Nanobody design against a Phytophthora SMP-30/Gluconolactonase/LRE-like region domain-containing protein

Target sequence: MFTLAMGIAIDSSDNIYITDQHRVLKFTLTGEMSVVAGGTQGSLNGVGESARFSTPWALTIGSDGDLYVADSDNNCIRKINVTTAEVTTYAGICGTSGATDGLAANATFEMPLAIAAAPDNVFYVMDGPGRQGLRLRKIYTV

Starting nanobody, numbered sequentially along the chain: QVQLVESGGGLVQAGGSLRLSCAASGSLSGADLIGWYRQAPGKQRELVAAILIKDRIFYADSVKGRFTLSRDNAKNTVYLQMNSLKPEDTAVYYCNVLSGAPYWGQGTQVTVSS

Predicted complex (target, then binder):
Amino acid sequence: MFTLAMGIAIDSSDNIYITDQHRVLKFTLTGEMSVVAGGTQGSLNGVGESARFSTPWALTIGSDGDLYVADSDNNCIRKINVTTAEVTTYAGICGTSGATDGLAANATFEMPLAIAAAPDNVFYVMDGPGRQGLRLRKIYTV
Amino acid sequence: QVQLVESGGGLVQAGGSLRLSCAASGSLSGADLIGWYRQAPGKQRELVAAILIKDRIFYADSVKGRFTLSRDNAKNTVYLQMNSLKPEDTAVYYCNVLSGAPYWGQGTQVTVSS
Repeated sequence: MFTLAMGIAIDSSDNIYITDQHRVLKFTLTGEMSVVAGGTQGSLNGVGESARFSTPWALTIGSDGDLYVADSDNNCIRKINVTTAEVTTYAGICGTSGATDGLAANATFEMPLAIAAAPDNVFYVMDGPGRQGLRLRKIYTV
Repeated sequence: QVQLVESGGGLVQAGGSLRLSCAASGSLSGADLIGWYRQAPGKQRELVAAILIKDRIFYADSVKGRFTLSRDNAKNTVYLQMNSLKPEDTAVYYCNVLSGAPYWGQGTQVTVSS
């Protein structure tokens, strides 16, 4: 069974990023492909291929130019610094499913399947059991 | 919903050619990604070739110069022309389209004998 998760985003330099299996790929203007981060299934933070994702379903470019990944089977939102390839947990508790609102590090998600960026690094996330997308969640800074 | 049906696989001698087709049940116009993946027994799936947004074309290094990706929007079909085939090209080839959501075909077997 191939993964059914596939998200795509393009940055202001025309780099294309996709989620593929448990990783994020980058395609440059010249058609060169590279792995930005991931490969092995899991939730480990780290740099590049040392980081792990679990069936990331979608991704977007934040207003800061970095990637924000709906890491669906980990139930969390991951951030990739596109310059350093550092992967961190941006929102949610990876490995913990739920619908609890609160501070980004204390909130919980359930199988996030879509993420969209708005100005000022605001994000909208669709989550819910079985990736049904029944809830709209907003991530913002006060 | 888009359904994808691959065809054109089969058994071929090394050095030979095959043309894979992927017929879509709906329009491929405006798709974000149209591509081919392959999976050999006991190996991970790999992206072989893709048409990406803004009509950018990717080929894996292992197939550059030998494989050509093309499409016919009037027939909602994408093609993979595979020339100079090698035994290491033996795999199940899968068509993939991202258009609002990801769509996959059921696969077509390509076997290259030495």

All structures and outcomes here were computed rather than measured, with each change judged from the predicted interface.

Round 1. With D32N in CDR1 and R56Y in CDR2, the binder was predicted to fall behind the parent sequence. D32 had rested against target I8, while R56 had hydrogen-bonded to the backbone of target D14 and touched I16 and L29. The variant could not be placed reliably, and neither replacement could be blamed individually.

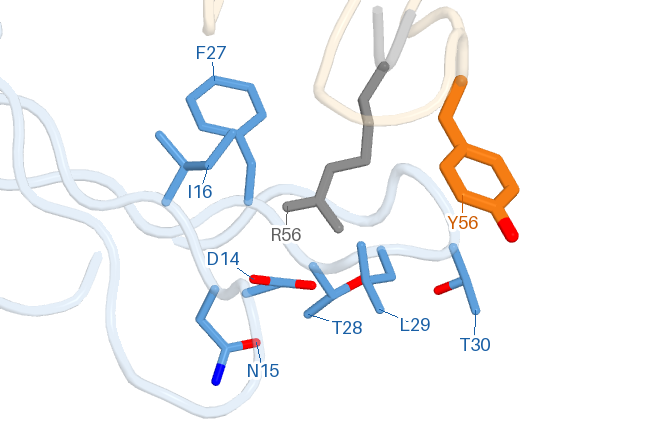
R56Y near target D14, I16 and L29, with the old side chain gray, the new one orange and target residues blue. Throughout, dashed lines are the polar contacts of just the one model drawn; a bond that most other predictions lack is treated as absent in the text.

Round 2. According to the model, L98Q in CDR3 likely diminished binding. The leucine had packed against target M6 and I8, and the variant's position was uncertain. A polar amide was probably a poor partner for those two hydrophobic side chains.

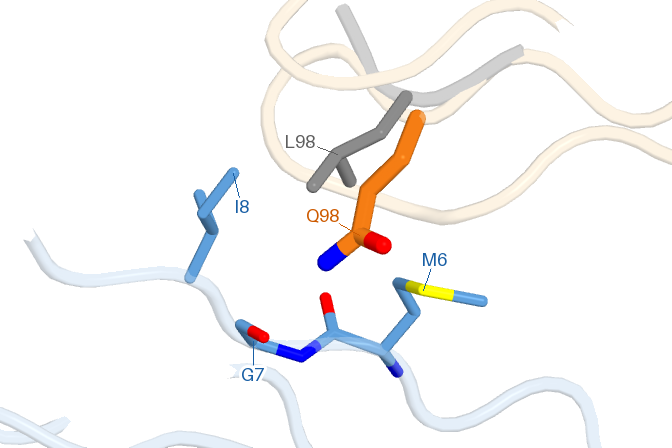
L98Q near target M6 and I8, with the variant overlaid on the earlier pose.

Round 3. The replacements L33N in CDR1 and L98F lowered predicted affinity sharply. L33 had only grazed target M6 and I18, whereas L98 had sat against M6 and I8. No dependable binding mode emerged. The rigid ring may have fitted badly, or the asparagine may have disturbed CDR1.

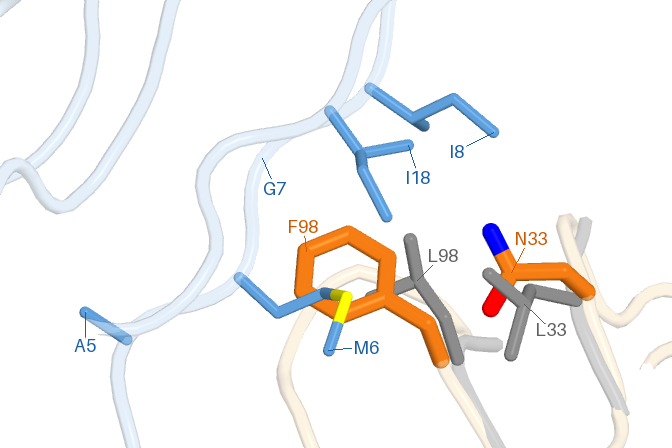
L98F and L33N near target M6, I8 and I18, overlaid on the earlier pose.

Round 4. With R56H alone, the binder was expected to roughly match the parent sequence, which was retained. Histidine gave up target D14 and I16, but stayed against L29 and hydrogen-bonded to its backbone. Binder W104 also moved from target F2 to M6. Arginine's length and charge therefore seemed dispensable here.

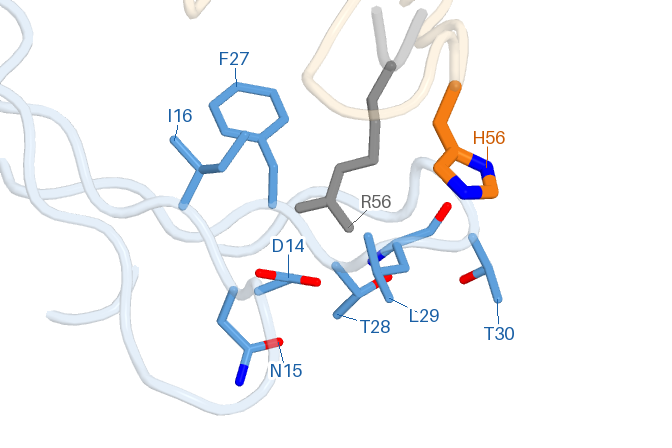
R56H near target D14, I16 and L29.

Round 5. The model suggested that K54R and R56K, both in CDR2, weakened binding. K54 had packed against target I10 and formed a salt bridge with D14, whose backbone R56 also bound. The variant's placement was doubtful. Both positive charges survived, so side-chain shape may have mattered more than charge alone.

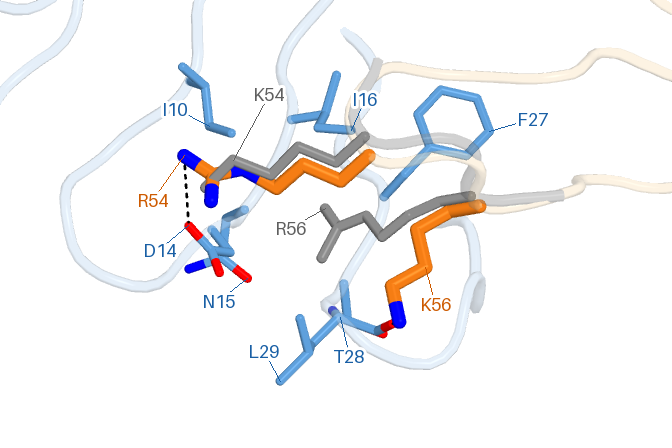
K54R and R56K near target I10, D14 and L29.

Round 6. Pairing L52R with R56K greatly reduced predicted affinity and left no trustworthy pose. In CDR2, L52 had lain against I16 and F27 on the target's strands. Burying a charge against such nonpolar residues is usually costly, which may explain the drop, although R56K could have contributed.

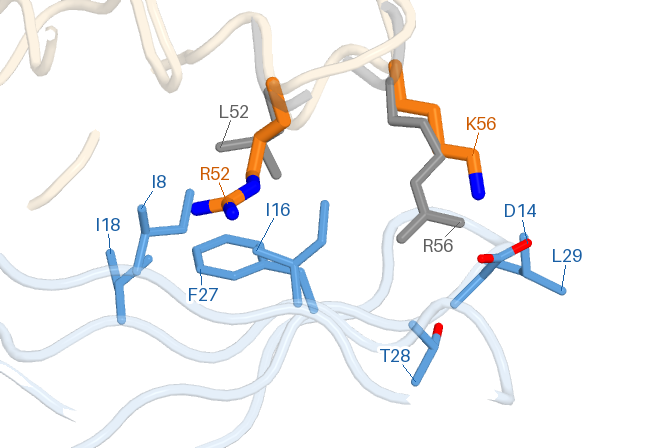
L52R and R56K near target I16, F27 and L29, overlaid on the earlier pose.

Round 7. L98Y left the parent sequence as the better predicted binder. The model could not settle where the variant sat. Like glutamine, tyrosine failed to stand in for leucine against target M6 and I8, perhaps because of its bulk and polar hydroxyl.

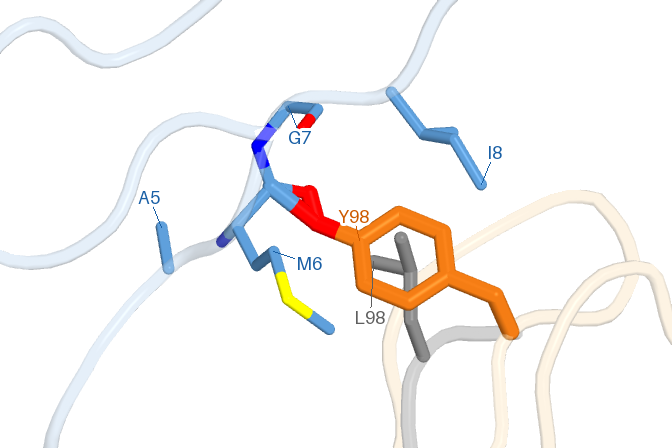
L98Y near target M6 and I8.

Round 8. In the model's estimate, D32P diminished binding. The aspartate had touched target I8, but the proline variant had no reliable placement. Proline restricts the backbone and lacks an amide hydrogen, so it may have altered the shape of CDR1.

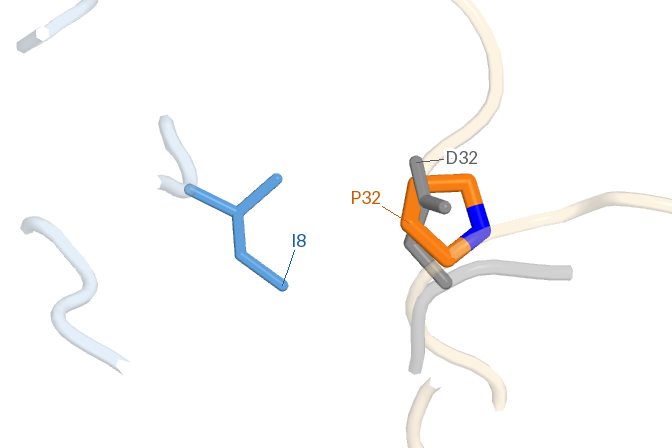
D32P beside target I8.

Round 9. The CDR1 replacement L28I raised predicted affinity and was carried into the parent sequence. Neither residue made lasting contact with the target, so the contacts did not explain the gain. An indirect effect on the loop was possible.

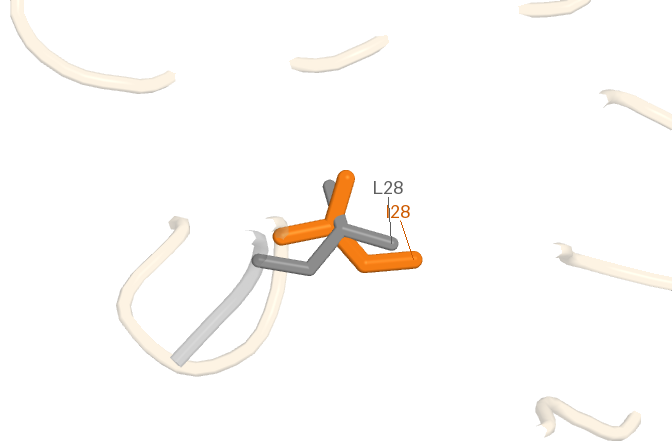
L28I, with no target residue close enough to be drawn.

Round 10. With D32F, the binder was predicted to trail the parent sequence by a wide margin, and its pose was uncertain. A hydrophobic ring might seem a better neighbor for target I8 than aspartate, but in this sequence that chemical match was not enough.

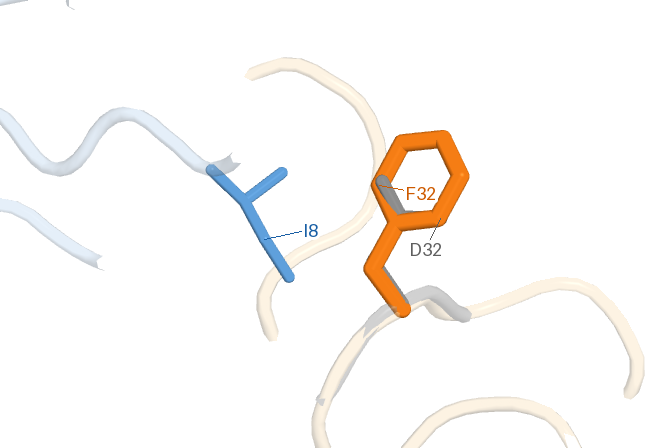
D32F beside target I8, overlaid on the earlier pose.

Round 11. By the model's account, combining D32F and I34V in CDR1 with R56I likely enhanced binding, and all three were kept. F32 packed against target I8, while position 34 had no persistent target contact before or after. I56 kept target L29 but lost I16 and the hydrogen bond to D14. Binder K54 gained packing against target D14, and binder I53 left target I8. Since D32F alone had fared so poorly, its effect apparently depended on one or both accompanying replacements.

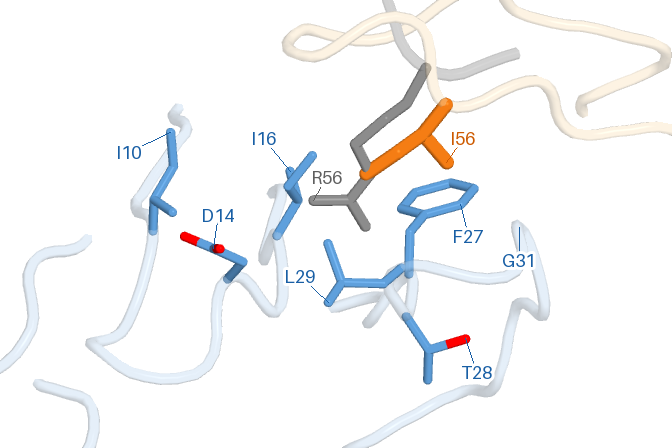
R56I near target D14, I16 and L29.

Round 12. Together, F32L and I56A increased predicted affinity, giving a new parent sequence. L32 reached target I10 as well as I8, and A56 still touched target L29. Binder I53 gained target D14 and L29, and binder K54 also reached L29. Smaller side chains may have let the loops settle closer, though the credit could not be divided.

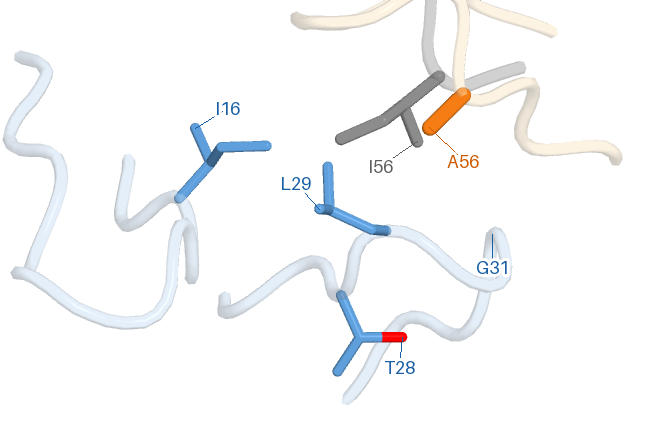
I56A near target I16 and L29.

Round 13. With L52T and I57A in CDR2, the binder was expected to be outperformed by the parent sequence. T52 touched target L29 in place of I16 and F27, while position 57 only brushed target G31 either way. Binder I53 lost target I10, D14 and I16. New contacts from binder L33 to target F27 and binder A56 to target T30 apparently did not compensate. The short, polar threonine may have loosened the loop's hydrophobic grip, but it was not tested alone.

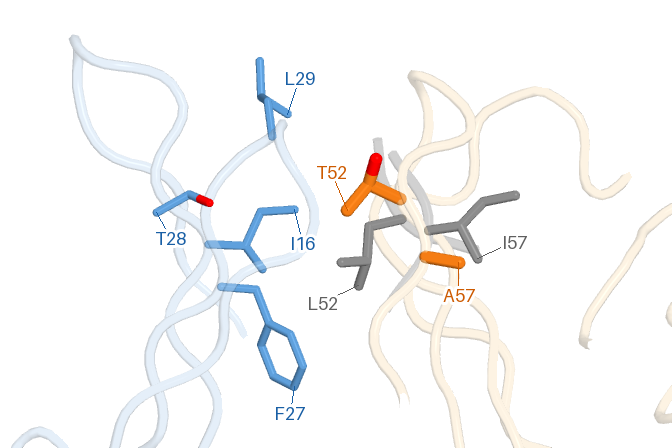
L52T and I57A near target I16, F27 and L29.

Round 14. The model indicated that A56I with L98G greatly diminished binding. I56 still touched target L29, but glycine, lacking a side chain, scarcely reached target M6 and I8. The binder shifted, its K54 losing target L29 and its W104 losing target F2 and M6. Isoleucine at 56 had been tolerated in round 11, making the missing leucine the likelier main cause.

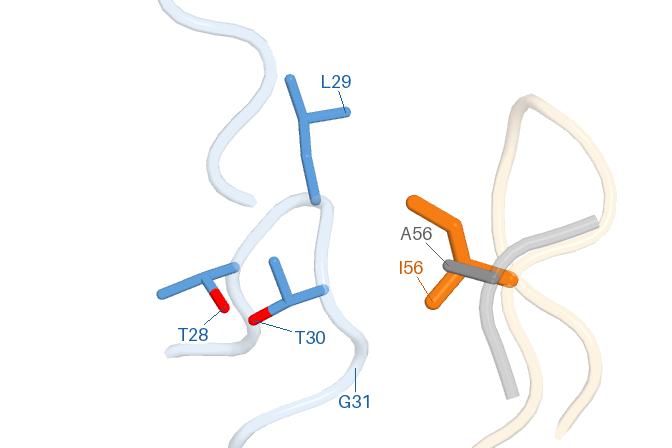
A56I near target L29 and G31.

Round 15. Combining L32F with N96D in CDR3 cut predicted affinity steeply and left the pose unresolved. L32 had packed against target I8 and I10, and N96 against target M6. A negative charge beside methionine was plausibly unfavorable, although the larger ring at 32 could also have played a part.

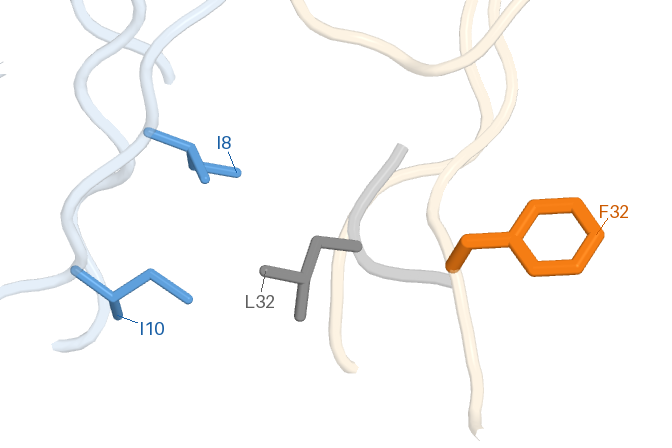
L32F near target I8 and I10, overlaid on the earlier pose.

Round 16. With A56L and L98I, the parent sequence was predicted to remain far ahead. The variant had no dependable placement. Isoleucine branches closer to the backbone than leucine and may have fitted target M6 and I8 less well, or leucine at 56 may have crowded target L29.

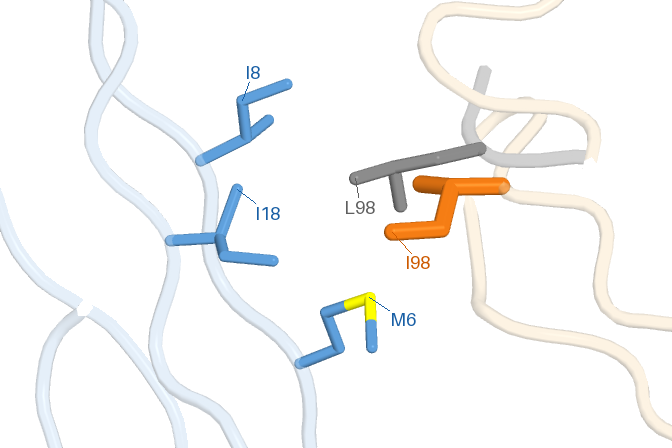
L98I near target M6, I8 and I18.

Round 17. According to the model, L32Q with N96L likely enhanced binding, and both were kept. Q32 preserved the packing against target I8 and I10, and L96 touched target M6 as asparagine had. The partners were unchanged, so the gain may have come from a better hydrophobic match to methionine, though neither replacement was isolated.

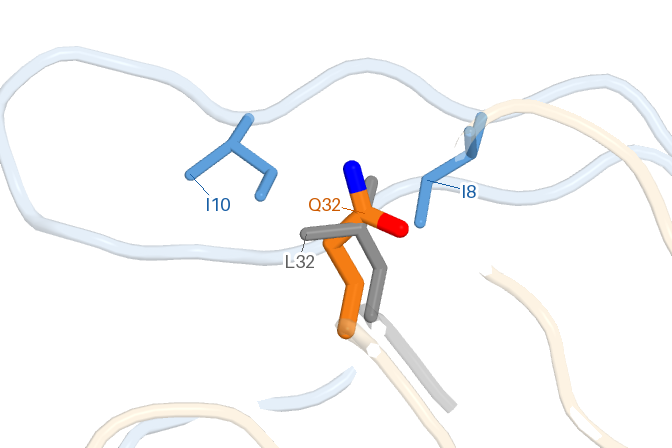
L32Q near target I8 and I10.

The round 17 design was the best overall. It differed from the start by L28I, D32Q, I34V, R56A and N96L, and was predicted to bind far better, through a confidently modelled interface.

Final sequence: QVQLVESGGGLVQAGGSLRLSCAASGSISGAQLVGWYRQAPGKQRELVAAILIKDAIFYADSVKGRFTLSRDNAKNTVYLQMNSLKPEDTAVYYCLVLSGAPYWGQGTQVTVSS

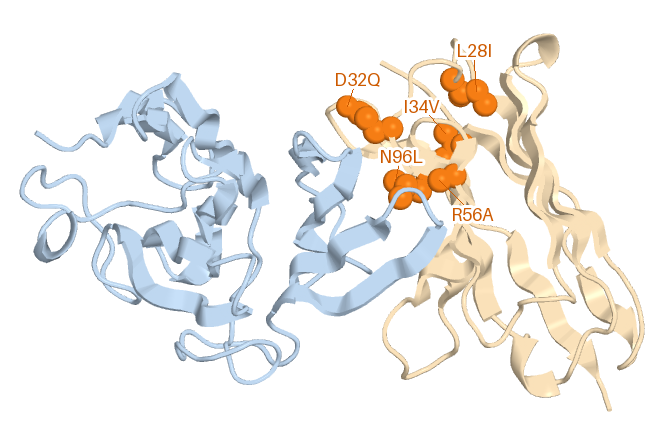
The final complex, with the target pale blue, the binder pale orange and side chains that differ from the start as orange spheres.

The predictions favored a largely hydrophobic binding face. Binder L96, L98 and P102 gathered around target M6, with L98 also reaching I8. Leucine was preferred at 98, where glutamine and tyrosine each did worse alone and every pair altering it did far worse. Binder L52 and I53 covered target I16, with L52 also meeting F27 and I53 meeting I10. Binder L47 and F58 added packing on target F27, and binder Y94 and W104 on target F2.

Polar contacts accompanied this packing: binder Y37 hydrogen-bonded to target D20, binder R45 formed a salt bridge with D20, and binder K54 formed one with target D14. The framework contacts were never varied, so their importance was inferred from structure alone.

The best predicted designs had a small alanine at binder position 56, against target L29, and a medium-sized, flexible leucine or glutamine at 32, against target I8 and I10. The predictions argued against proline at 32 and supported phenylalanine there in only one combination. Less firmly, since these came from paired replacements, they also disfavored a charged or short polar residue at 52 and aspartate at 96.